# Editing a minibinder against a CMP/dCMP-type deaminase domain-containing protein

The target is a CMP/dCMP-type deaminase domain-containing protein from a viral metagenome.

Target sequence: MAQTQQPPQPHHSNKVARLAGFAADESRLSIQQFKHGAILCKSGKKICAGHNIDTRTSYRRNICCSIHAEMGTVTKFLNSYIKIHATRNSNKIKRKLNKFSICVVRSIIINGQICYANSTPCGDCIRKLQTVGLKNIMYSDENGNIVTEKIATFNTISSFVTGSMKKQKFIENMRFKSLI

Starting binder: MEAIRIFREAVKNIDKFSDEESYELMKAIAKIAKDKSVSKKDRAELYQLIAKIAEKRSSSRIWDLLLEIIFN

The two are predicted to dock like this:
């Protein structure tokens, strides 16, 4: 019987491990090549879930920005909140979101098992989550471990605007100029 | 009132819109939602329509506009 060579998993808190599992299950619903799942939570309890979905793009040559699982999930919460409370009170919404955290993972299948893969958020996504005012982010690192960091002080090289955003804007400008 | 019916229909067909058209639709809805003559119920529906657009036509630019509208 062949066994995979995996080191013993570090002892994670039960809440974080459970949230990561929910996020991984959610990621399997994505039809994208890279499958990301996110769980918006408060004090370890799931509020809502989401995954990356197809983008609509006008250019065949370029990959447009896809929905990040994180922002898709936040958007889902905002839609639900406004529907339930029949209001867009920005101060109340912001105060509620300040108590929330988000768990985002990428999952892959290895030998029939769901495994974590790198889901370190890009700088564009972190900037948006900082605007939302979420408390913590839990994500899967390059080694498949779940890392917890404060969103407010998240500092990464990928905090720059993504190359796909710059590319999309450049192509739109070139399209107009070329046709003239 | 009539504007809301038009916006509902547009959002119902949002899959047929480009990202530019979706962005402009969000701005148009937000302009009406900020009008003080709009009832609280209608204003909430207009913001919900904006969130529905961002849910279906999601991109970095669309999310930036969503956050600007919701929190400002």

All structures and binding effects described here are computed predictions, and none has been measured.

## Trial 1: A51E and R57Q

In the starting binder, our first parent sequence, A51 on helix 3 rests against target N79, and loop residue R57 lies against the similarly charged target R56. In the A51E/R57Q variant, predicted recognition of the target is far poorer. No reliable bound structure emerges, so the edits are dropped. Glutamate may be too large for alanine's place, though either edit could be responsible.

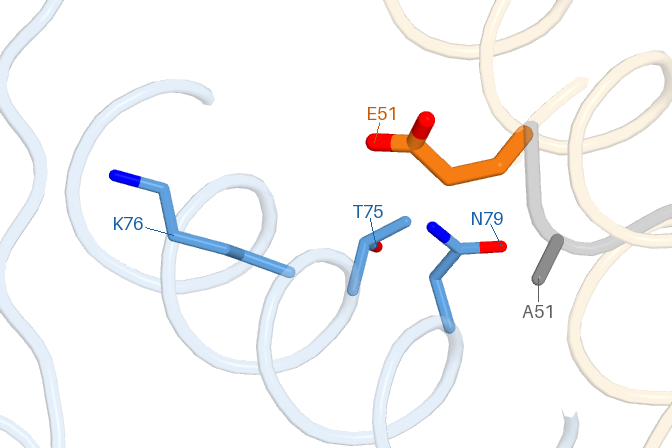
A51E near target T75, K76 and N79, with the old side chain gray, the new one orange and target residues blue. Throughout, dashed lines are the polar contacts of just the one model drawn; the text follows the consensus of the predictions, so the two can differ.

## Trial 2: R57K

This edit keeps the positive charge that the binder holds against target R56. With R57K applied, predicted binding is roughly maintained. The lysine leaves R56 and makes a backbone hydrogen bond with target T55, while binder D64 nears the negative target D124. These changes may offset each other, and the parent sequence keeps R57.

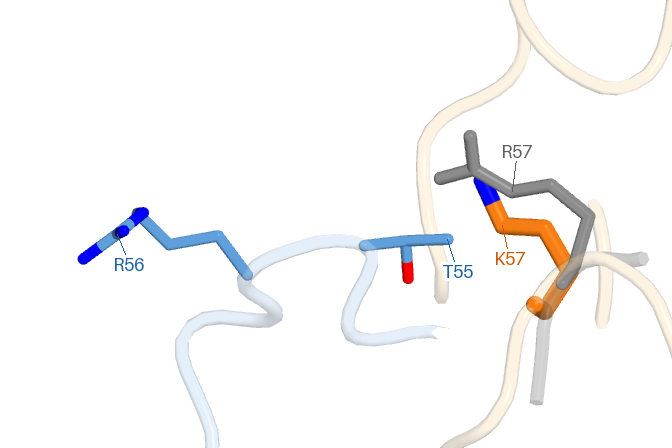
R57K beside target T55 and R56.

## Trial 3: Y47Q and Q48L

On helix 3, binder Y47 lies against target I82 and R88 and hydrogen-bonds to the latter, while Q48 touches target K83. Introducing Y47Q and Q48L sharply lowers predicted affinity, leaving no dependable complex. Losing the broad aromatic ring is a plausible cause, but its effect cannot be separated from that of Q48L. Neither edit is kept.

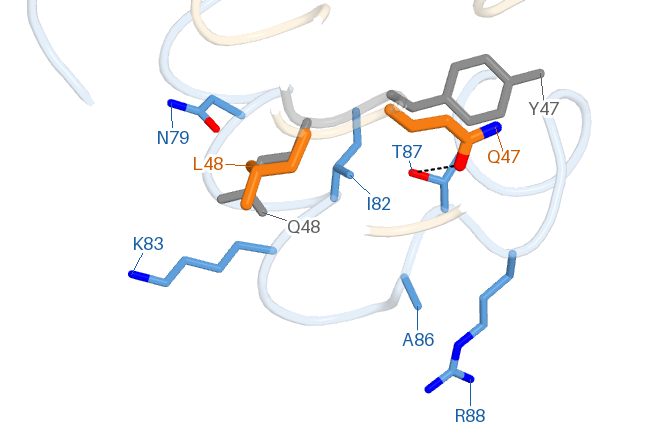
Y47Q and Q48L with target N79, I82, K83, A86, T87 and R88.

## Trial 4: I70S

Binder I70, on helix 4, leans on target R88 and shares a backbone hydrogen bond with it. I70S is predicted to be a major setback and is discarded. The binder can no longer be placed with confidence. Serine can make the same backbone bonds, which suggests that isoleucine's nonpolar bulk is what matters.

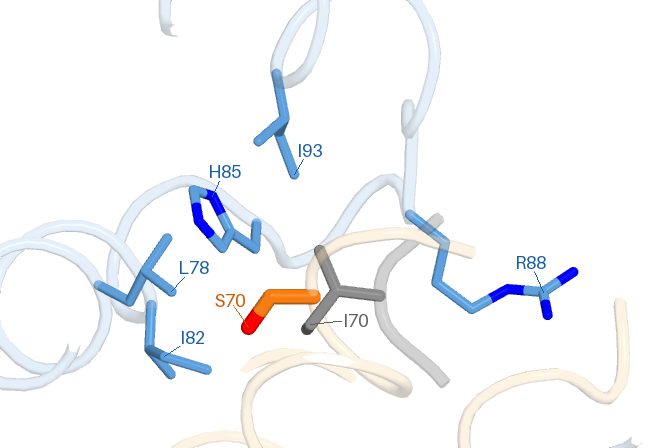
I70S among target L78, I82, H85, R88 and I93.

## Trial 5: D19A and Q48L

Binder D19, on helix 2, only grazes target R56, while Q48 rests on target K83. From what the model says, D19A with Q48L likely diminishes binding greatly. A19 has no lasting contact. L48 reaches target K83 and A86, but binder Y47 loses target I82 and binder A51 loses target N79. Leucine may unseat its helix 3 neighbors, although D19A could contribute. Both edits are dropped.

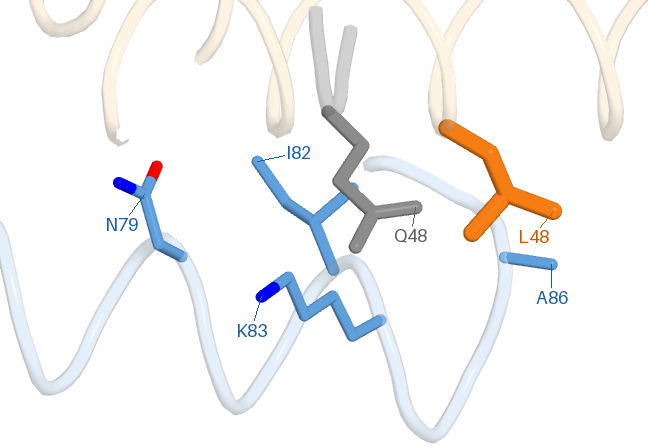
Q48L near target N79, I82, K83 and A86.

## Trial 6: S58K

Binder S58, in the loop before helix 4, brushes target T55. In the S58K variant, predicted recognition is poorer than in the parent sequence, so serine stays. The lysine reaches target I53, and binder D64 approaches target D124. That repulsive pairing also appears with the harmless R57K, so the contacts offer no clear explanation.

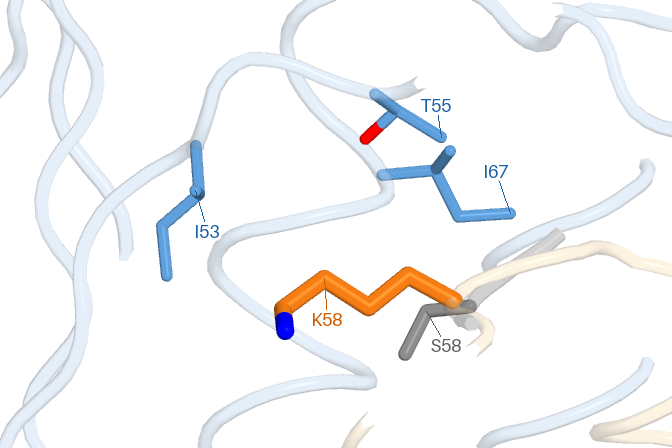
S58K with target I53, T55 and I67.

## Trial 7: I70A and F71L

At the end of helix 4, binder I70 contacts target R88, and F71 nestles against target I93, K94 and L97. With I70A and F71L applied, binding is expected to be greatly reduced.

The binder shifts: A70 meets target L78, and L71 meets target K94 and V132. Helix 3 loses packing against target A86 and R88, and binder R43 brings its positive charge near R88. Given I70S, shrinking position 70 is a reasonable suspect, though it is not isolated here. The pair is dropped.

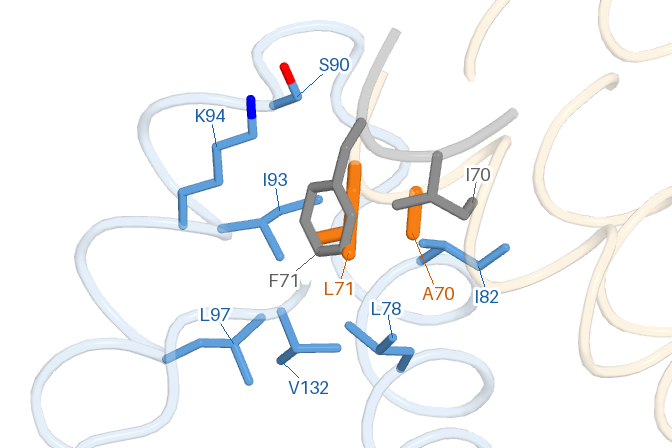
I70A and F71L among target L78, I82, S90, I93, K94, L97 and V132.

## Trial 8: W63Y

Binder W63, on helix 4, spreads its rings across target I67, H68, M71 and K128. Introducing W63Y raises predicted affinity, and this variant becomes the parent sequence.

Tyrosine keeps the M71 and K128 contacts, touches target G72 and hydrogen-bonds to its backbone. Binder E55 also gains contact with target K76. A smaller aromatic side chain with a polar tip may sit more comfortably against this target helix.

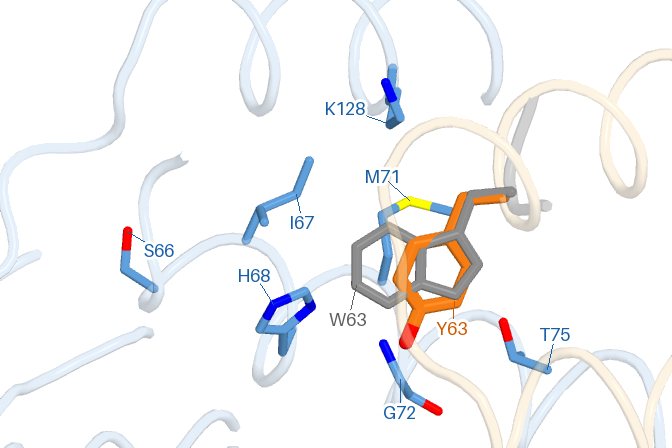
W63Y with target S66, I67, H68, M71, G72, T75 and K128.

## Trial 9: E24N

Binder E24, on helix 2, has no consistent partner on the target. E24N is likely a wash in predicted binding and is not adopted. Asparagine finds no partner either, although binder Y63 picks up target H68. The charge at this position probably lies too far from the interface to matter.

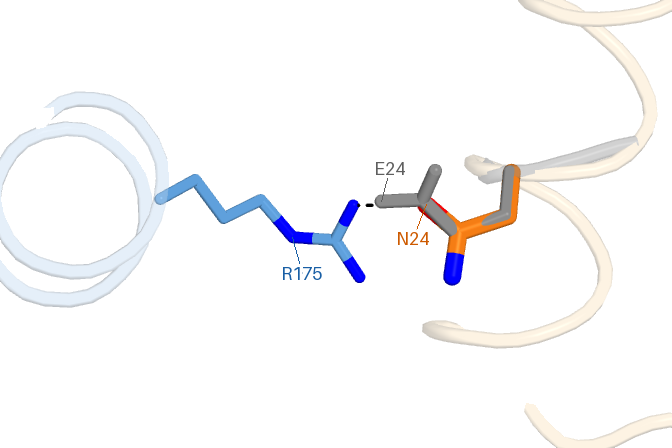
E24N and target R175, with the old binder laid onto the new pose.

## Trial 10: Q48S and L66M

Binder Q48 touches target K83, and L66 on helix 4 touches target T75. The model suggests that Q48S with L66M has little effect on binding, so the parent sequence stands.

S48 adds a hydrogen bond to target N79, and M66 extends to target L78. Meanwhile, binder S58 and Y63 lose packing on target I53 and G72, respectively, and binder K52 nears the positive target K83. Gains and losses may cancel.

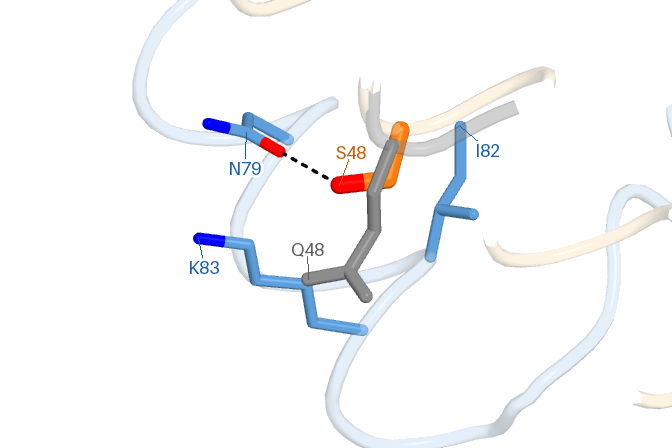
Q48S beside target N79, I82 and K83.

## Trial 11: I70Q

Glutamine replaces the binder isoleucine that lies against target R88. In the I70Q variant, computed recognition is far poorer, with no trustworthy bound arrangement, and I70 stays. Both a small and a longer polar residue fare badly here, so the position appears to need hydrophobic character.

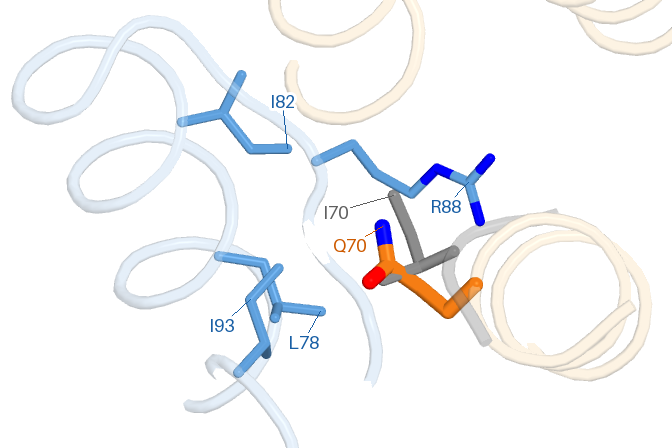
I70Q with target L78, I82, R88 and I93, the variant laid onto the earlier design's pose.

## Trial 12: Y63L

Binder Y63 contacts target M71, G72 and K128 and hydrogen-bonds to the G72 backbone. With Y63L applied, modelled binding falls steeply, and the edit is rejected. Leucine retains M71 and K128 but loses G72, and binder E55 lets go of target K76. Since tryptophan also serves better here, a flat aromatic ring seems to supply a fit that a branched chain cannot.

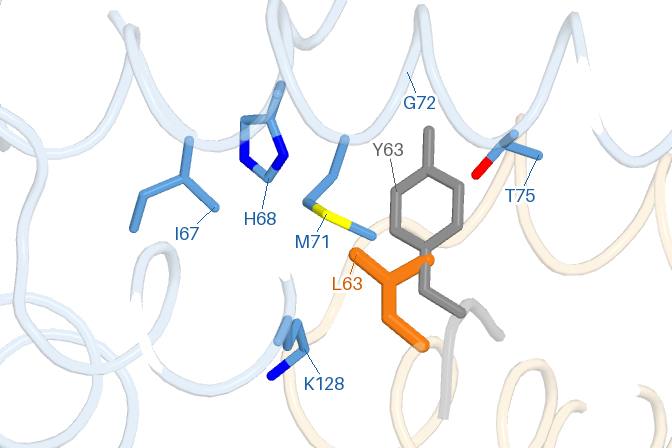
Y63L with target I67, H68, M71, G72, T75 and K128.

## Trial 13: Q48S and F71L

Binder Q48 sits on target K83, and F71 on target I93, K94 and L97. Introducing Q48S and F71L raises predicted affinity, and both join Y63 in the parent sequence.

S48 hydrogen-bonds to target N79. L71 keeps I93 and K94 and adds a backbone hydrogen bond with K94, while binder I70 gains target L78. Binder Y63 trades target G72 for H68, so its hydrogen bond appears dispensable. The smaller side chains may let the helices settle more snugly, but neither edit is tested alone, so the credit belongs to the pair.

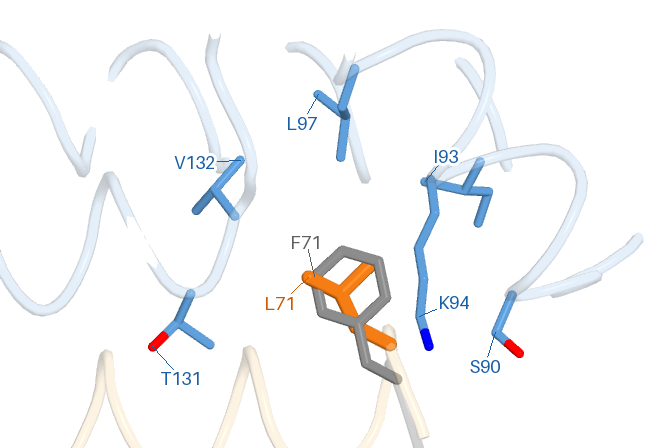
F71L among target S90, I93, K94, L97, T131 and V132.

## Trial 14: E24N

In the new parent sequence, binder E24 still makes no regular target contact. E24N is again predicted to be a wash and is left out. Binder Y63 gains target I67, but N24 remains unengaged, as expected of a position outside the interface.

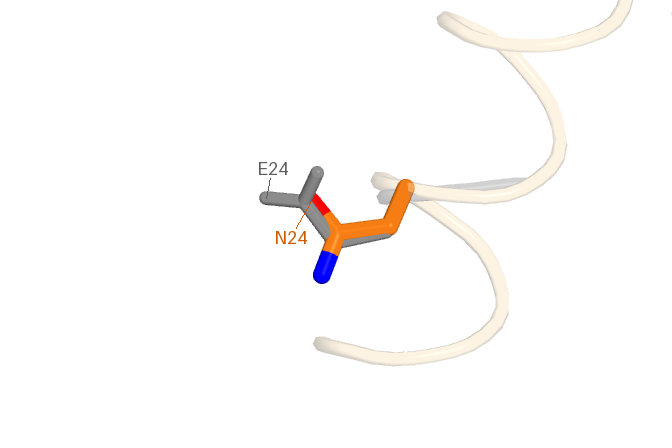
E24N, with no target residue close enough to draw.

## Trial 15: S48Y and D64Q

Binder S48 hydrogen-bonds to target N79, and D64 on helix 4 forms salt bridges with target R127 and K128. According to the model, S48Y with D64Q severely diminishes binding. No convincing complex forms, and both edits are discarded. Neutral glutamine cannot make salt bridges, and tyrosine may crowd serine's site, so either could explain the loss.

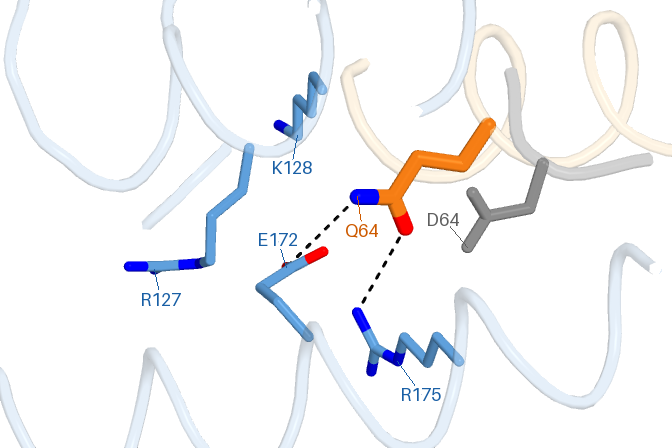
D64Q with target R127, K128, E172 and R175.

## Trial 16: R61E

Binder R61 lies on helix 4 without any persistent target contact. In the R61E variant, predicted recognition is far poorer, and arginine is retained. There is no reliable structure, and the contacts do not explain the result. Reversing a charge one turn from binder D64 might disturb the helix itself.

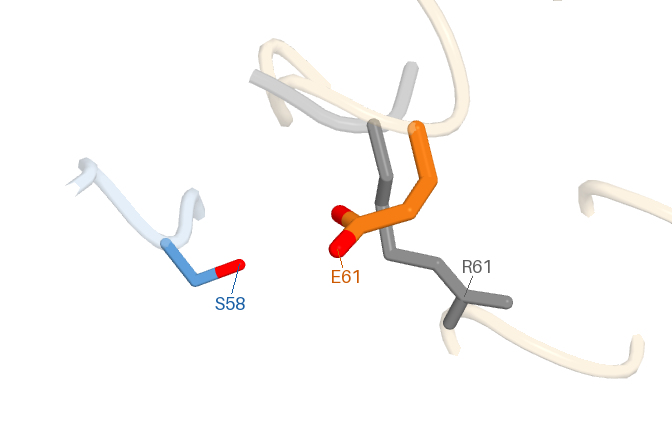
R61E shown with the target's S58.

## Trial 17: S58D and L71F

Binder S58 skims target D54 and H68, while L71 engages target I93 and K94. With S58D and L71F applied, predicted binding is reduced, and neither is kept.

D58 touches target I53 and hydrogen-bonds to its backbone, and binder Y63 regains its bond to target G72. F71 adds target S90 and L97 but gives up the backbone bond with K94. Binder E55 also loses target T75, K76 and N79, and these losses may outweigh the new contacts.

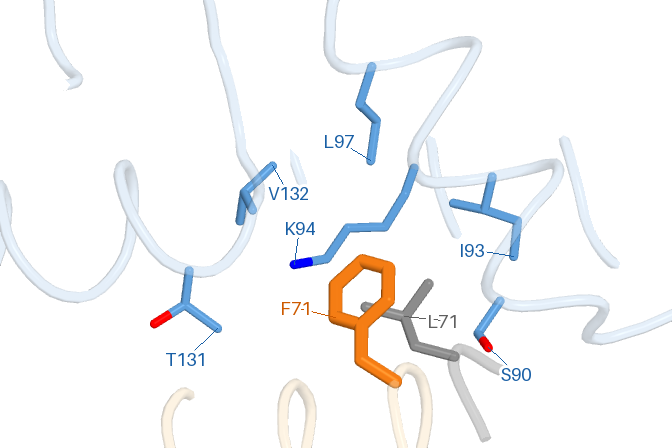
L71F among target S90, I93, K94, L97, T131 and V132.

## Trial 18: S48E and L71F

Binder S48 bonds to target N79, and L71 rests against target I93 and K94. Introducing S48E and L71F greatly lowers computed affinity, so the parent sequence is unchanged.

E48 touches target K83, and F71 spreads to target S90, L97 and V132. However, these positions lose their hydrogen bonds to N79 and K94, and binder I70 loses target L78. The drop exceeds that of trial 17, which shares L71F, hinting that glutamate suits position 48 poorly.

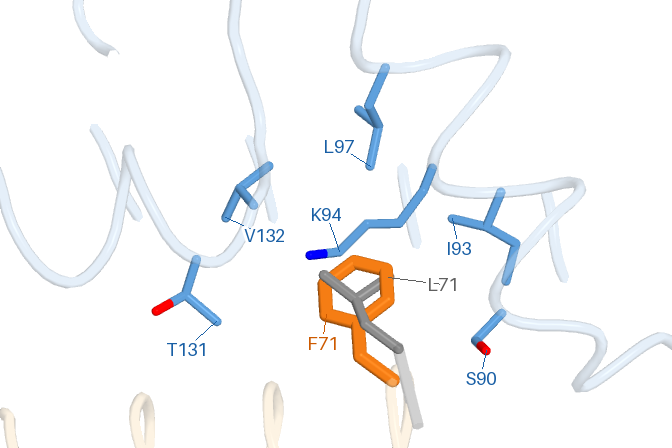
L71F with target S90, I93, K94, L97, T131 and V132.

## The resulting design: Q48S, W63Y and F71L

The best design comes from trial 13 and is predicted to bind far better than the start, with a confidently modelled interface.

Final binder: MEAIRIFREAVKNIDKFSDEESYELMKAIAKIAKDKSVSKKDRAELYSLIAKIAEKRSSSRIYDLLLEIILN

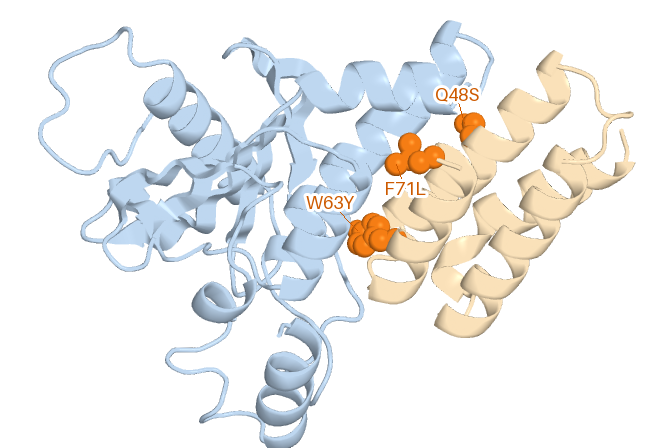
The whole final complex, with the target pale blue, the binder pale orange and side chains that differ from the start as orange spheres.

## What this target wants from a binder

The predictions favor an interface carried by binder helices 3 and 4. On helix 4, the clearest preferences are an aromatic ring at 63, ideally tyrosine, against target M71 and K128, and a bulky hydrophobic residue at 70 against target L78, I82 and R88. Binder L66 and L67 add nonpolar packing. Binder S60 hydrogen-bonds to target D124 and K128, and the acidic D64 pairs with target R127 and K128.

Serine at 48 and leucine at 71 are favored together. On helix 3, binder S48, A51 and E55 gather around target N79, while Y47 covers target I82 and R88.

The predictions disfavor polar residues at 70, leucine at 63, lysine at 58 and glutamate at 61, even though R61 has no steady target partner. Paired edits also caution, less directly, against removing the ring at 47 or the charge at 64, putting glutamate at 51, or placing leucine, tyrosine or glutamate at 48.